Side-chain changes in a nanobody against a glutaredoxin domain

The target was a glutaredoxin domain-containing protein from asterids: MVIVTRLVANKAVVIFSKSSCCICHSIRTLICSFGANPTVYELDEHPDGQLIERELKALGCKPCIPSVFIGQELIGGANEIMSMHLRGHLVPMLIKERAIWL

The starting nanobody, numbered sequentially along its chain, was: QVQLQESGGGLEQAGDSLRLSCAASGLTSSFYYLGWFRQAPGKEREFVAYISTRRGTTYYTNSVKGRFTISRDNAKNTVYLQMNSLKPEDTAVYYCARAASYPYDDDDKAFDYWGQGTQVTVSS

Here is the predicted structure of the unmutated complex.
Amino acid sequence: MVIVTRLVANKAVVIFSKSSCCICHSIRTLICSFGANPTVYELDEHPDGQLIERELKALGCKPCIPSVFIGQELIGGANEIMSMHLRGHLVPMLIKERAIWL
Amino acid sequence: QVQLQESGGGLEQAGDSLRLSCAASGLTSSFYYLGWFRQAPGKEREFVAYISTRRGTTYYTNSVKGRFTISRDNAKNTVYLQMNSLKPEDTAVYYCARAASYPYDDDDKAFDYWGQGTQVTVSS
């Protein structure tokens, strides 16, 4: 997990995405709507995109996009983010990890 | 081939303490959660606690808050469940489990690898 570990280091929110993925853009938009500024890697445009996909799959990400890390912890994909939001946990976690203030 | 091995179960008196251990092997990632579940005879398996590997963030089911503590030793790839103030209701087989993604405390869908379990029996 060398590349994924490096890409998420020292970042409050990281989203692994593809430019062609509508669900990925919806998740990015949701997180941005709370004032977060996620670091987004578009794997279809990234020189190491295939290797990153292999690492995400080895983590158990099914599908491998979107994959969302908050505070360098793997949260999961679209289902996990939506579940966390609907239960009222997403915004508090973004605050806790200093991805947003207030 | 992720493998999880529980140990430390046994027979205790109500009010006593017991520490469970779970040794993990075959983990090639630093992005996972380790947790404990338990299953009493004739009941559904229930969530007890989990801990994140990178930040050590912990979560507990309500019935064990204040009595049980989950902790980890990353050098040994081992997670512990310190069980204090044991009650007869804590009698169960305790399972160690691994999740790749953020688990919720409502069911076990996030957990993809399981140990064989260790029996904890608490007499009154």

All structures and binding changes described here were computed rather than measured, and reflect a prediction of each variant's interface.

D107S, in the nanobody's CDR3, was predicted to be harmless. Neither aspartate nor serine made lasting contact with the target, and the starting design remained the baseline.

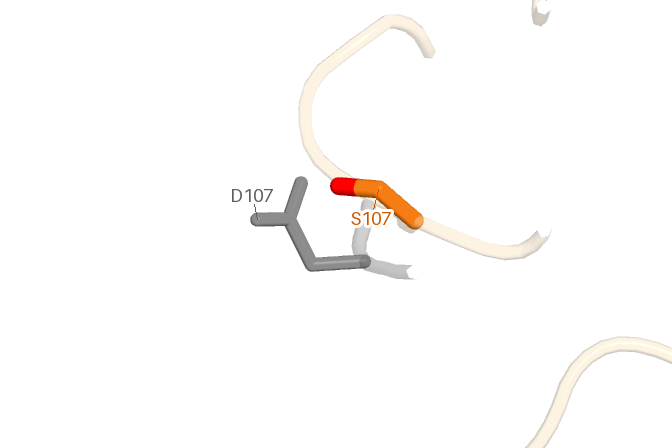
D107S, with no target residue near enough to draw; close-ups show old side chains in gray, new ones in orange and target residues in blue. These views use one predicted model apiece and draw its polar contacts as dashes; the text counts only contacts that most of the models share.

Y102F, also in CDR3, was disfavored by the calculation. The tyrosine had formed a backbone-to-backbone hydrogen bond with target I75 and rested against target I75, M84 and M93. Phenylalanine could in principle do the same, yet the variant could not be placed reliably. These contacts did not explain why the hydroxyl mattered.

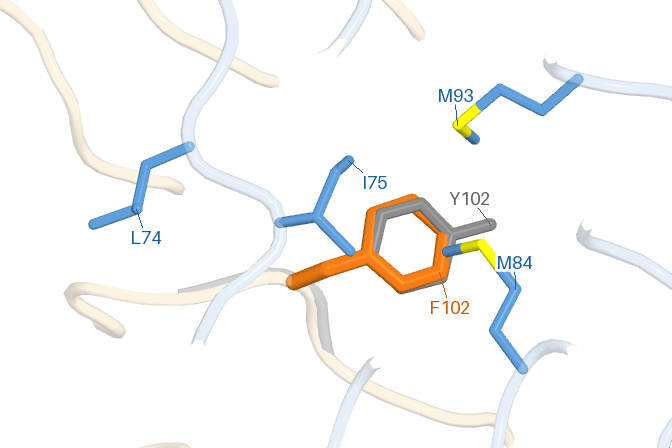
Y102F with target L74, I75, M84 and M93.

With S29T and F31P in CDR1 and D106Y in CDR3, predicted affinity decreased sharply, and no dependable complex emerged. S29 had only grazed the target, but F31 had covered a largely nonpolar patch of target V4, T5, V8, L59 and F69, and D106 had formed a salt bridge with target R87. The loss could not be assigned to any one change.

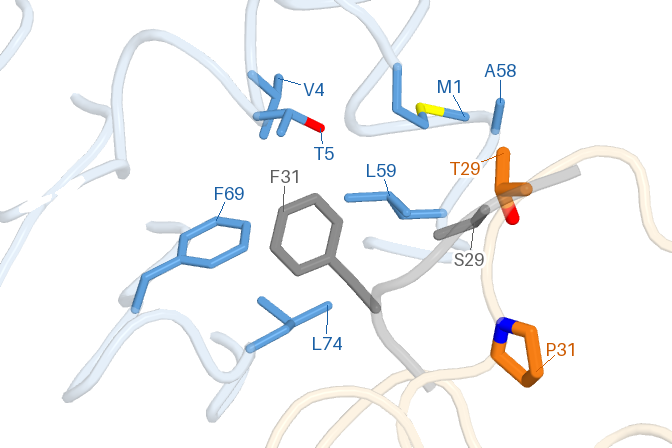
F31P and S29T laid onto the baseline pose, with target M1, V4, T5, L59 and F69.

F31N alone was strongly disfavored by the calculation, again leaving the binding mode uncertain. A small polar amide is probably a poor substitute for an aromatic ring against valine, leucine and phenylalanine.

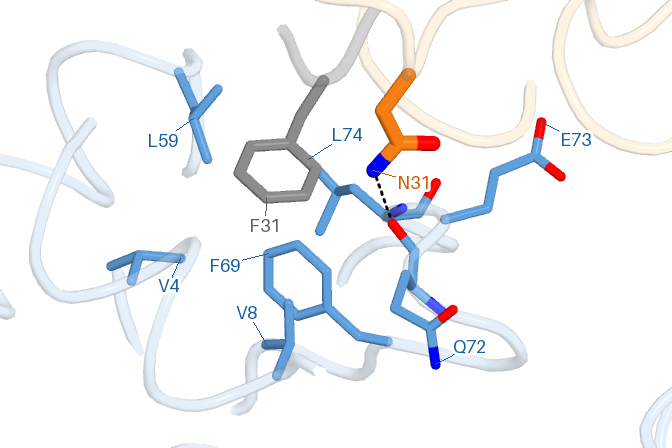
F31N with target V4, V8, L59 and F69.

The neighboring change S30T left predicted affinity about the same and was not kept. Serine had brushed target T5 and threonine found no regular partner, suggesting that the position contributed little.

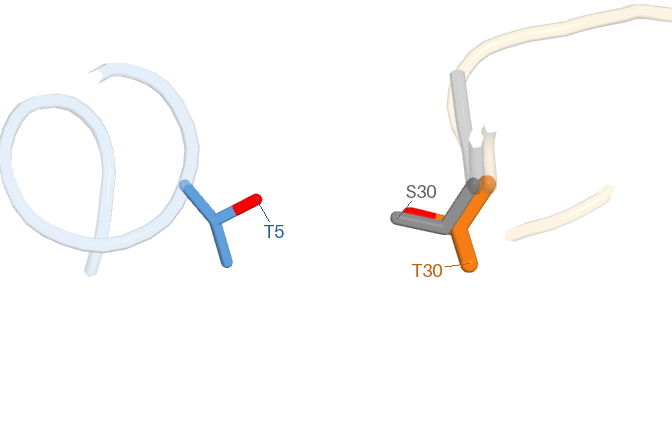
S30T with target T5.

Y104F, in CDR3, was predicted to be harmless, and the baseline stood. Phenylalanine gave up the tyrosine's hydrogen bonding to the backbone of target E80 and M84 but still lay along target E80, S83, M84 and R87. This hydroxyl appeared dispensable.

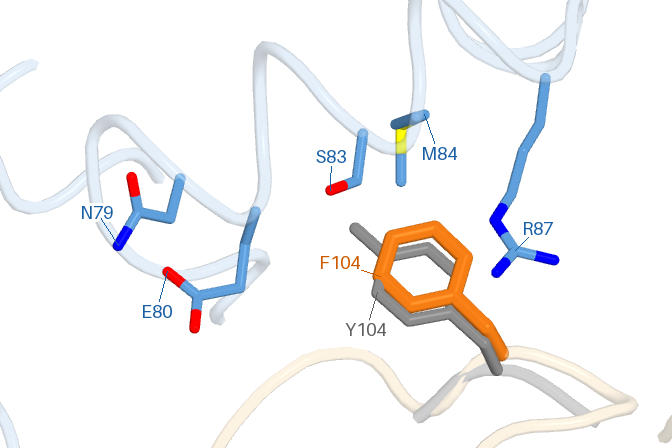
Y104F with target E80, S83, M84 and R87.

Predicted affinity increased with S101I, which entered the baseline. At this CDR3 position, serine had only skimmed target L74, I75, G76 and E80, whereas isoleucine settled against L74, G76 and E80. The larger nonpolar side chain probably filled space that serine had left open beside the target strand.

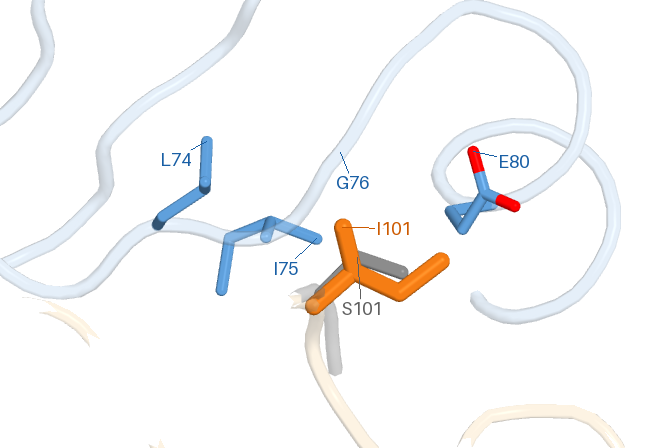
S101I with target L74, I75, G76 and E80.

The calculation was indifferent to A110L, which was not retained. Neither residue at this CDR3 position engaged the target, so the added bulk had nothing there to cover. Elsewhere, nanobody R55 lost some contact with target E97 at no evident cost.

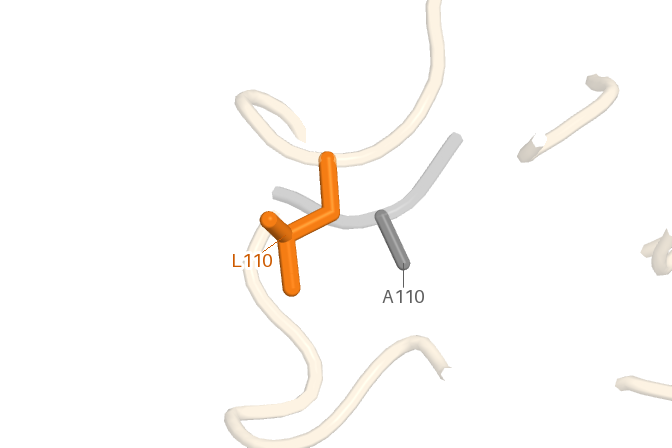
A110L, with no target residue near enough to draw.

Combining Y33N in CDR1 with Y102P and D106Y in CDR3 was predicted to be very harmful, and gave no trustworthy pose. Y33 had hydrogen-bonded to the backbone of target L74, which the shorter asparagine might not reach. Proline lacks both the ring of Y102 and a backbone NH to offer the target strand. D106 had no stable contact in this baseline. The individual effects could not be separated.

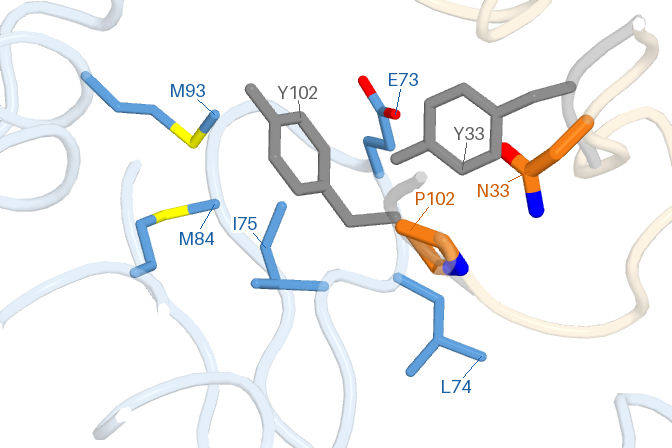
Y102P and Y33N with target E73, L74, I75, M84 and M93.

Y104R was favored by the calculation and was carried forward. In the baseline, the tyrosine had touched only target R87. Arginine lay along target N79, E80 and S83 and formed a salt bridge with E80, a plausible source of the gain. Other contacts adjusted too: nanobody Y102 left target M93, met E80 and hydrogen-bonded to R87, while nanobody Y59 reached target H89.

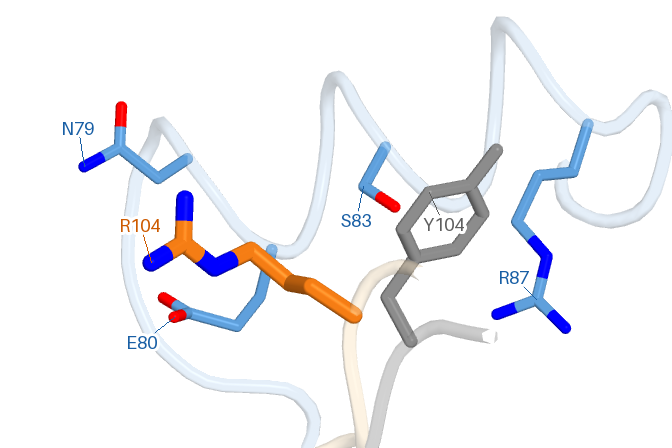
Y104R with target N79, E80, S83 and R87, the old binder laid onto the new pose.

Together, I101F, R104Y and D107S made little difference to predicted affinity, and none was adopted. F101 reached further than isoleucine, to target G60 and C61. Y104 gave up the salt bridge and lay against target E80, S83, M84 and R87, while position 107 stayed clear of the interface. Arginine's advantage therefore seemed to depend on its surroundings.

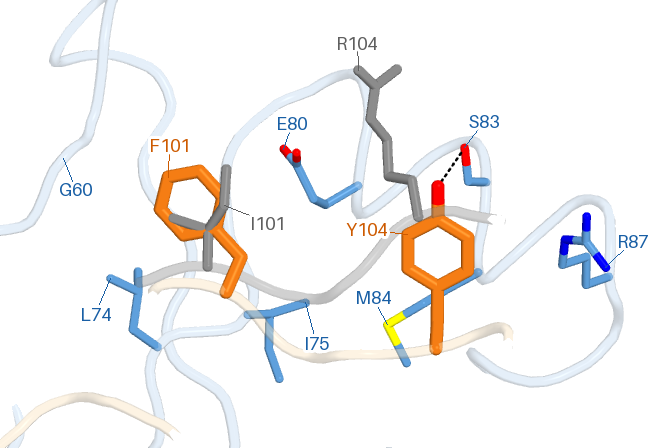
I101F and R104Y with target G60, L74, I75, E80, S83, M84 and R87.

On its own, I101F was predicted to be harmless, and isoleucine stayed. The ring kept the contacts with target L74, G76 and E80 and added G60 and C61, but nanobody Y102 lost its hold on target E80 and R87. These effects may have canceled; either hydrophobic residue suited the site.

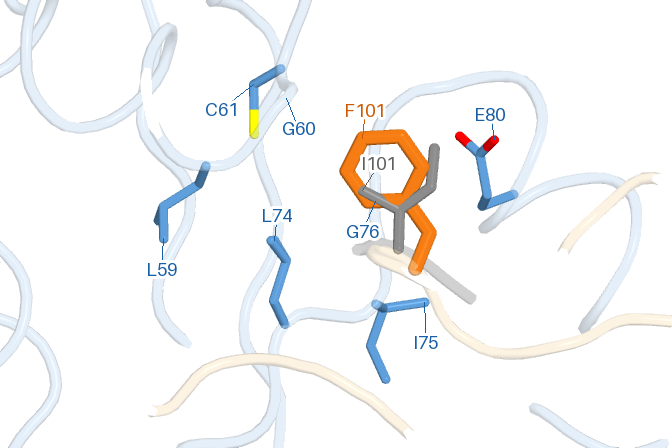
I101F with target G60, C61, L74, G76 and E80.

S52Y, in CDR2, decreased predicted affinity. Serine had hydrogen-bonded to target E73. Tyrosine instead leaned against target E73 and L74 and bonded to the L74 backbone, while nanobody R54 lost contact with target Q72. The bulky ring may have crowded a site better suited to a small hydrogen-bond donor.

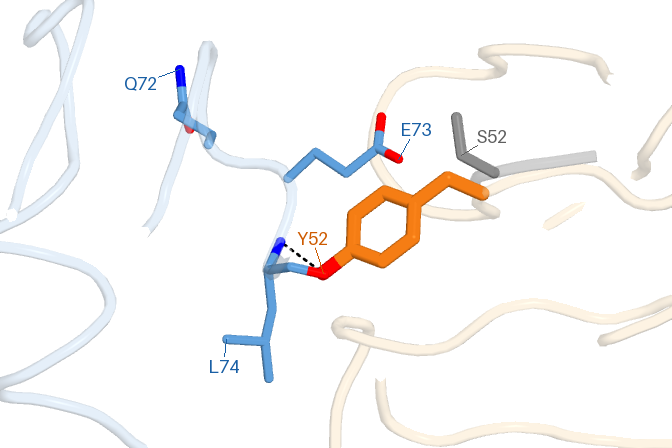
S52Y with target Q72, E73 and L74.

The CDR2 changes S52G, R55Y and G56F were, as a set, heavily disfavored by the calculation, which found no convincing pose. They removed the S52 hydrogen bond to target E73 and the R55 salt bridge to target E97, and put a ring where G56 had just met E73. Lost polar pairing or altered loop shape could have been responsible.

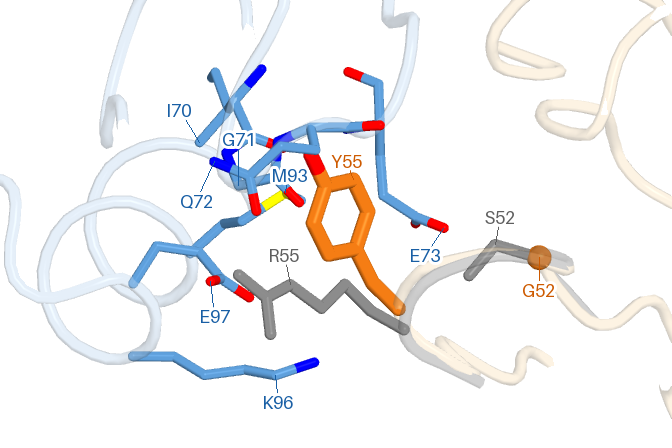
R55Y and S52G laid onto the baseline pose, with target G71, Q72, E73 and E97.

Predicted affinity fell steeply with Y33F, and the nanobody's placement became unreliable. The change removed only the hydroxyl that had bonded to the backbone of target L74, which suggested that this bond was an important anchor.

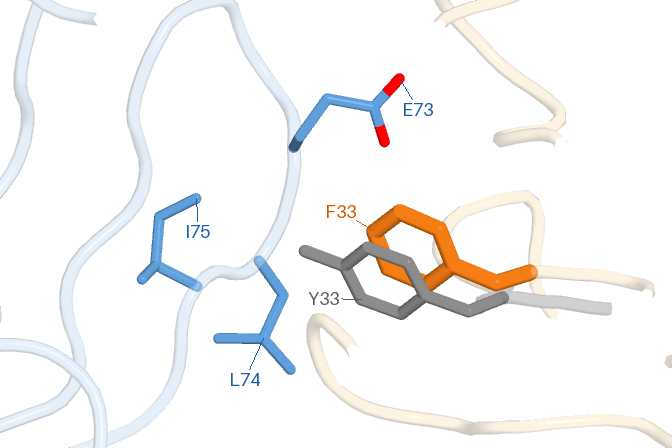
Y33F with target E73, L74 and I75.

Y59G, in CDR2, was predicted to be harmful. The tyrosine had rested against target R87 and H89, which glycine could not reach, and nanobody Y102 and P103 also lost their hydrogen bonds to R87. The ring may have helped hold that arginine in position for CDR3.

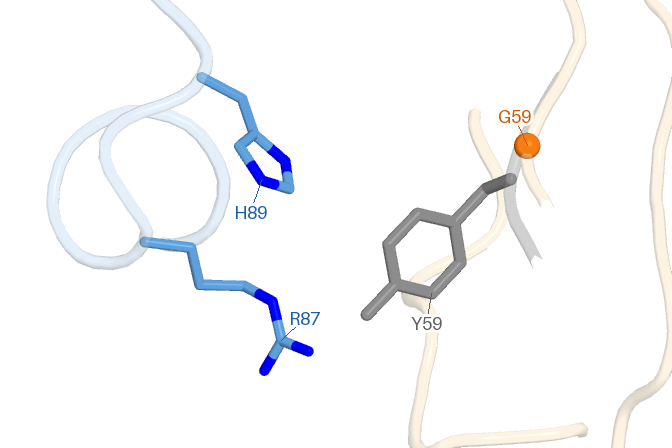
Y59G with target R87 and H89.

The calculation disfavored R54H, also in CDR2. Histidine still touched target Q72 and E73, but the hydrogen bonds that R54 had made to the Q72 backbone and, through its own backbone, to E73 were gone. It apparently offered nothing to compensate.

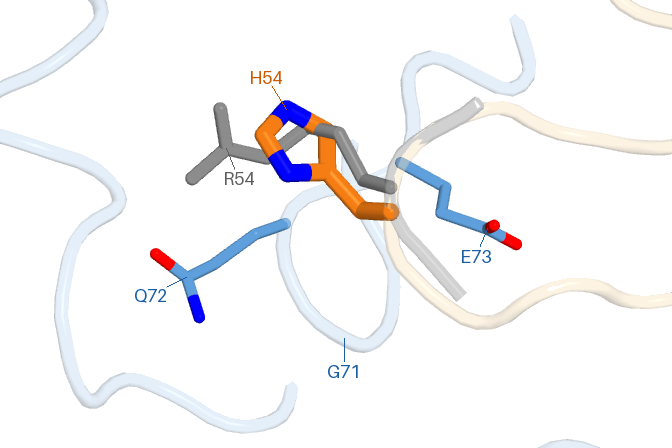
R54H with target G71, Q72 and E73.

S29W, R54Y and R55H together increased predicted affinity and became the new baseline. Where serine had scarcely reached target M1 and L59, W29 covered M1, T5, L59 and F69. It largely took over this patch from nanobody F31, which moved to target Q72. Y54 lost the arginine's hydrogen bonds, as histidine had, but spread across target G71, Q72 and E73.

H55 gave up the salt bridge to target E97 and the bond to the G71 backbone. It nestled among target I70, E73, M93, K96 and E97, hydrogen-bonding to E73 and E97 and making backbone hydrogen bonds with E73 and K96. Nanobody Y33 also gained a bond to target E73. Better nonpolar coverage and a richer polar network could both have helped, but no change was tested alone.

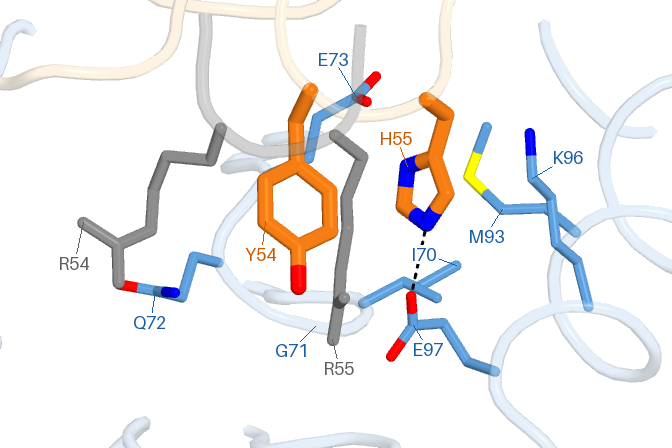
R55H and R54Y with target I70, G71, Q72, E73, M93, K96 and E97.

The combination of H55R, I101F and R104Y was predicted to be harmful, and the pose shifted. R55 regained its salt bridge to target E97 but lacked the histidine's contacts with I70, M93 and K96. F101 again reached target G60 and C61, and Y104 left target E80 for M84 and H89. Nanobody F31 returned to the nonpolar patch as W29 partly withdrew. Because I101F and R104Y had been tolerated together earlier, H55R was a plausible but unproven cause.

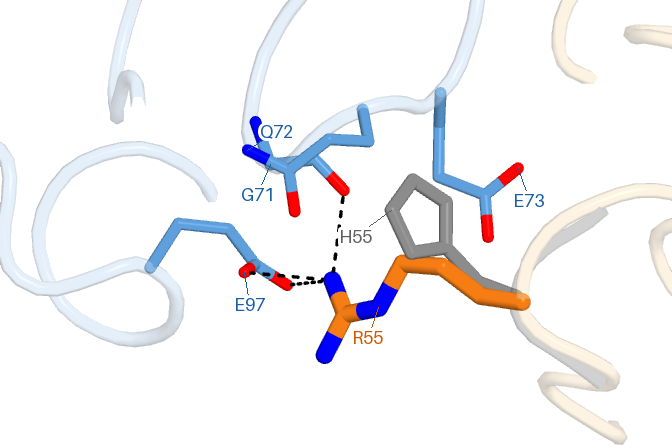
H55R with target G71, Q72, E73 and E97, the old binder laid onto the new pose.

The best design carried S29W, R54Y, R55H, S101I and Y104R. Its interface was modelled with confidence, and its predicted affinity was far above that of the start.

Its sequence was: QVQLQESGGGLEQAGDSLRLSCAASGLTWSFYYLGWFRQAPGKEREFVAYISTYHGTTYYTNSVKGRFTISRDNAKNTVYLQMNSLKPEDTAVYYCARAAIYPRDDDDKAFDYWGQGTQVTVSS

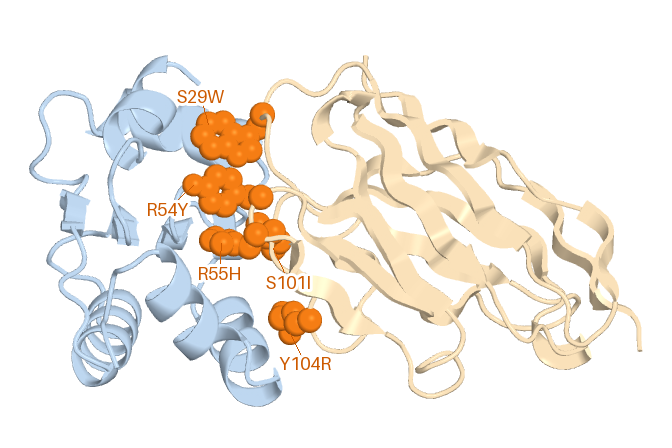
The final complex, with the target in pale blue, the binder in pale orange and side chains that differ from the start as orange spheres.

The predictions favored a binder anchored along the target strand from E73 to G76. On the nanobody, this called for tyrosines at 33 and 102, a small hydrogen-bond donor at 52, and a hydrophobic residue at 101, either isoleucine or phenylalanine. On one flank, the target's nonpolar patch around L59 and F69 suited an aromatic side chain, supplied by nanobody F31 or W29. On the other, nanobody Y59 was preferred beside target R87, and R104 paired with target E80, although tyrosine served about as well alongside F101. Nanobody Y54 and H55, lying against target G71 to E73 and E97, were favored as a set with W29.

The nanobody changes that the predictions argued against were removing the hydroxyl of Y33 or Y102, placing a small polar residue at 31, enlarging S52, stripping the ring from 59, and introducing histidine alone at 54. The changes tried at 30, 107 and 110, at or beyond the rim of the interface, offered no predicted benefit.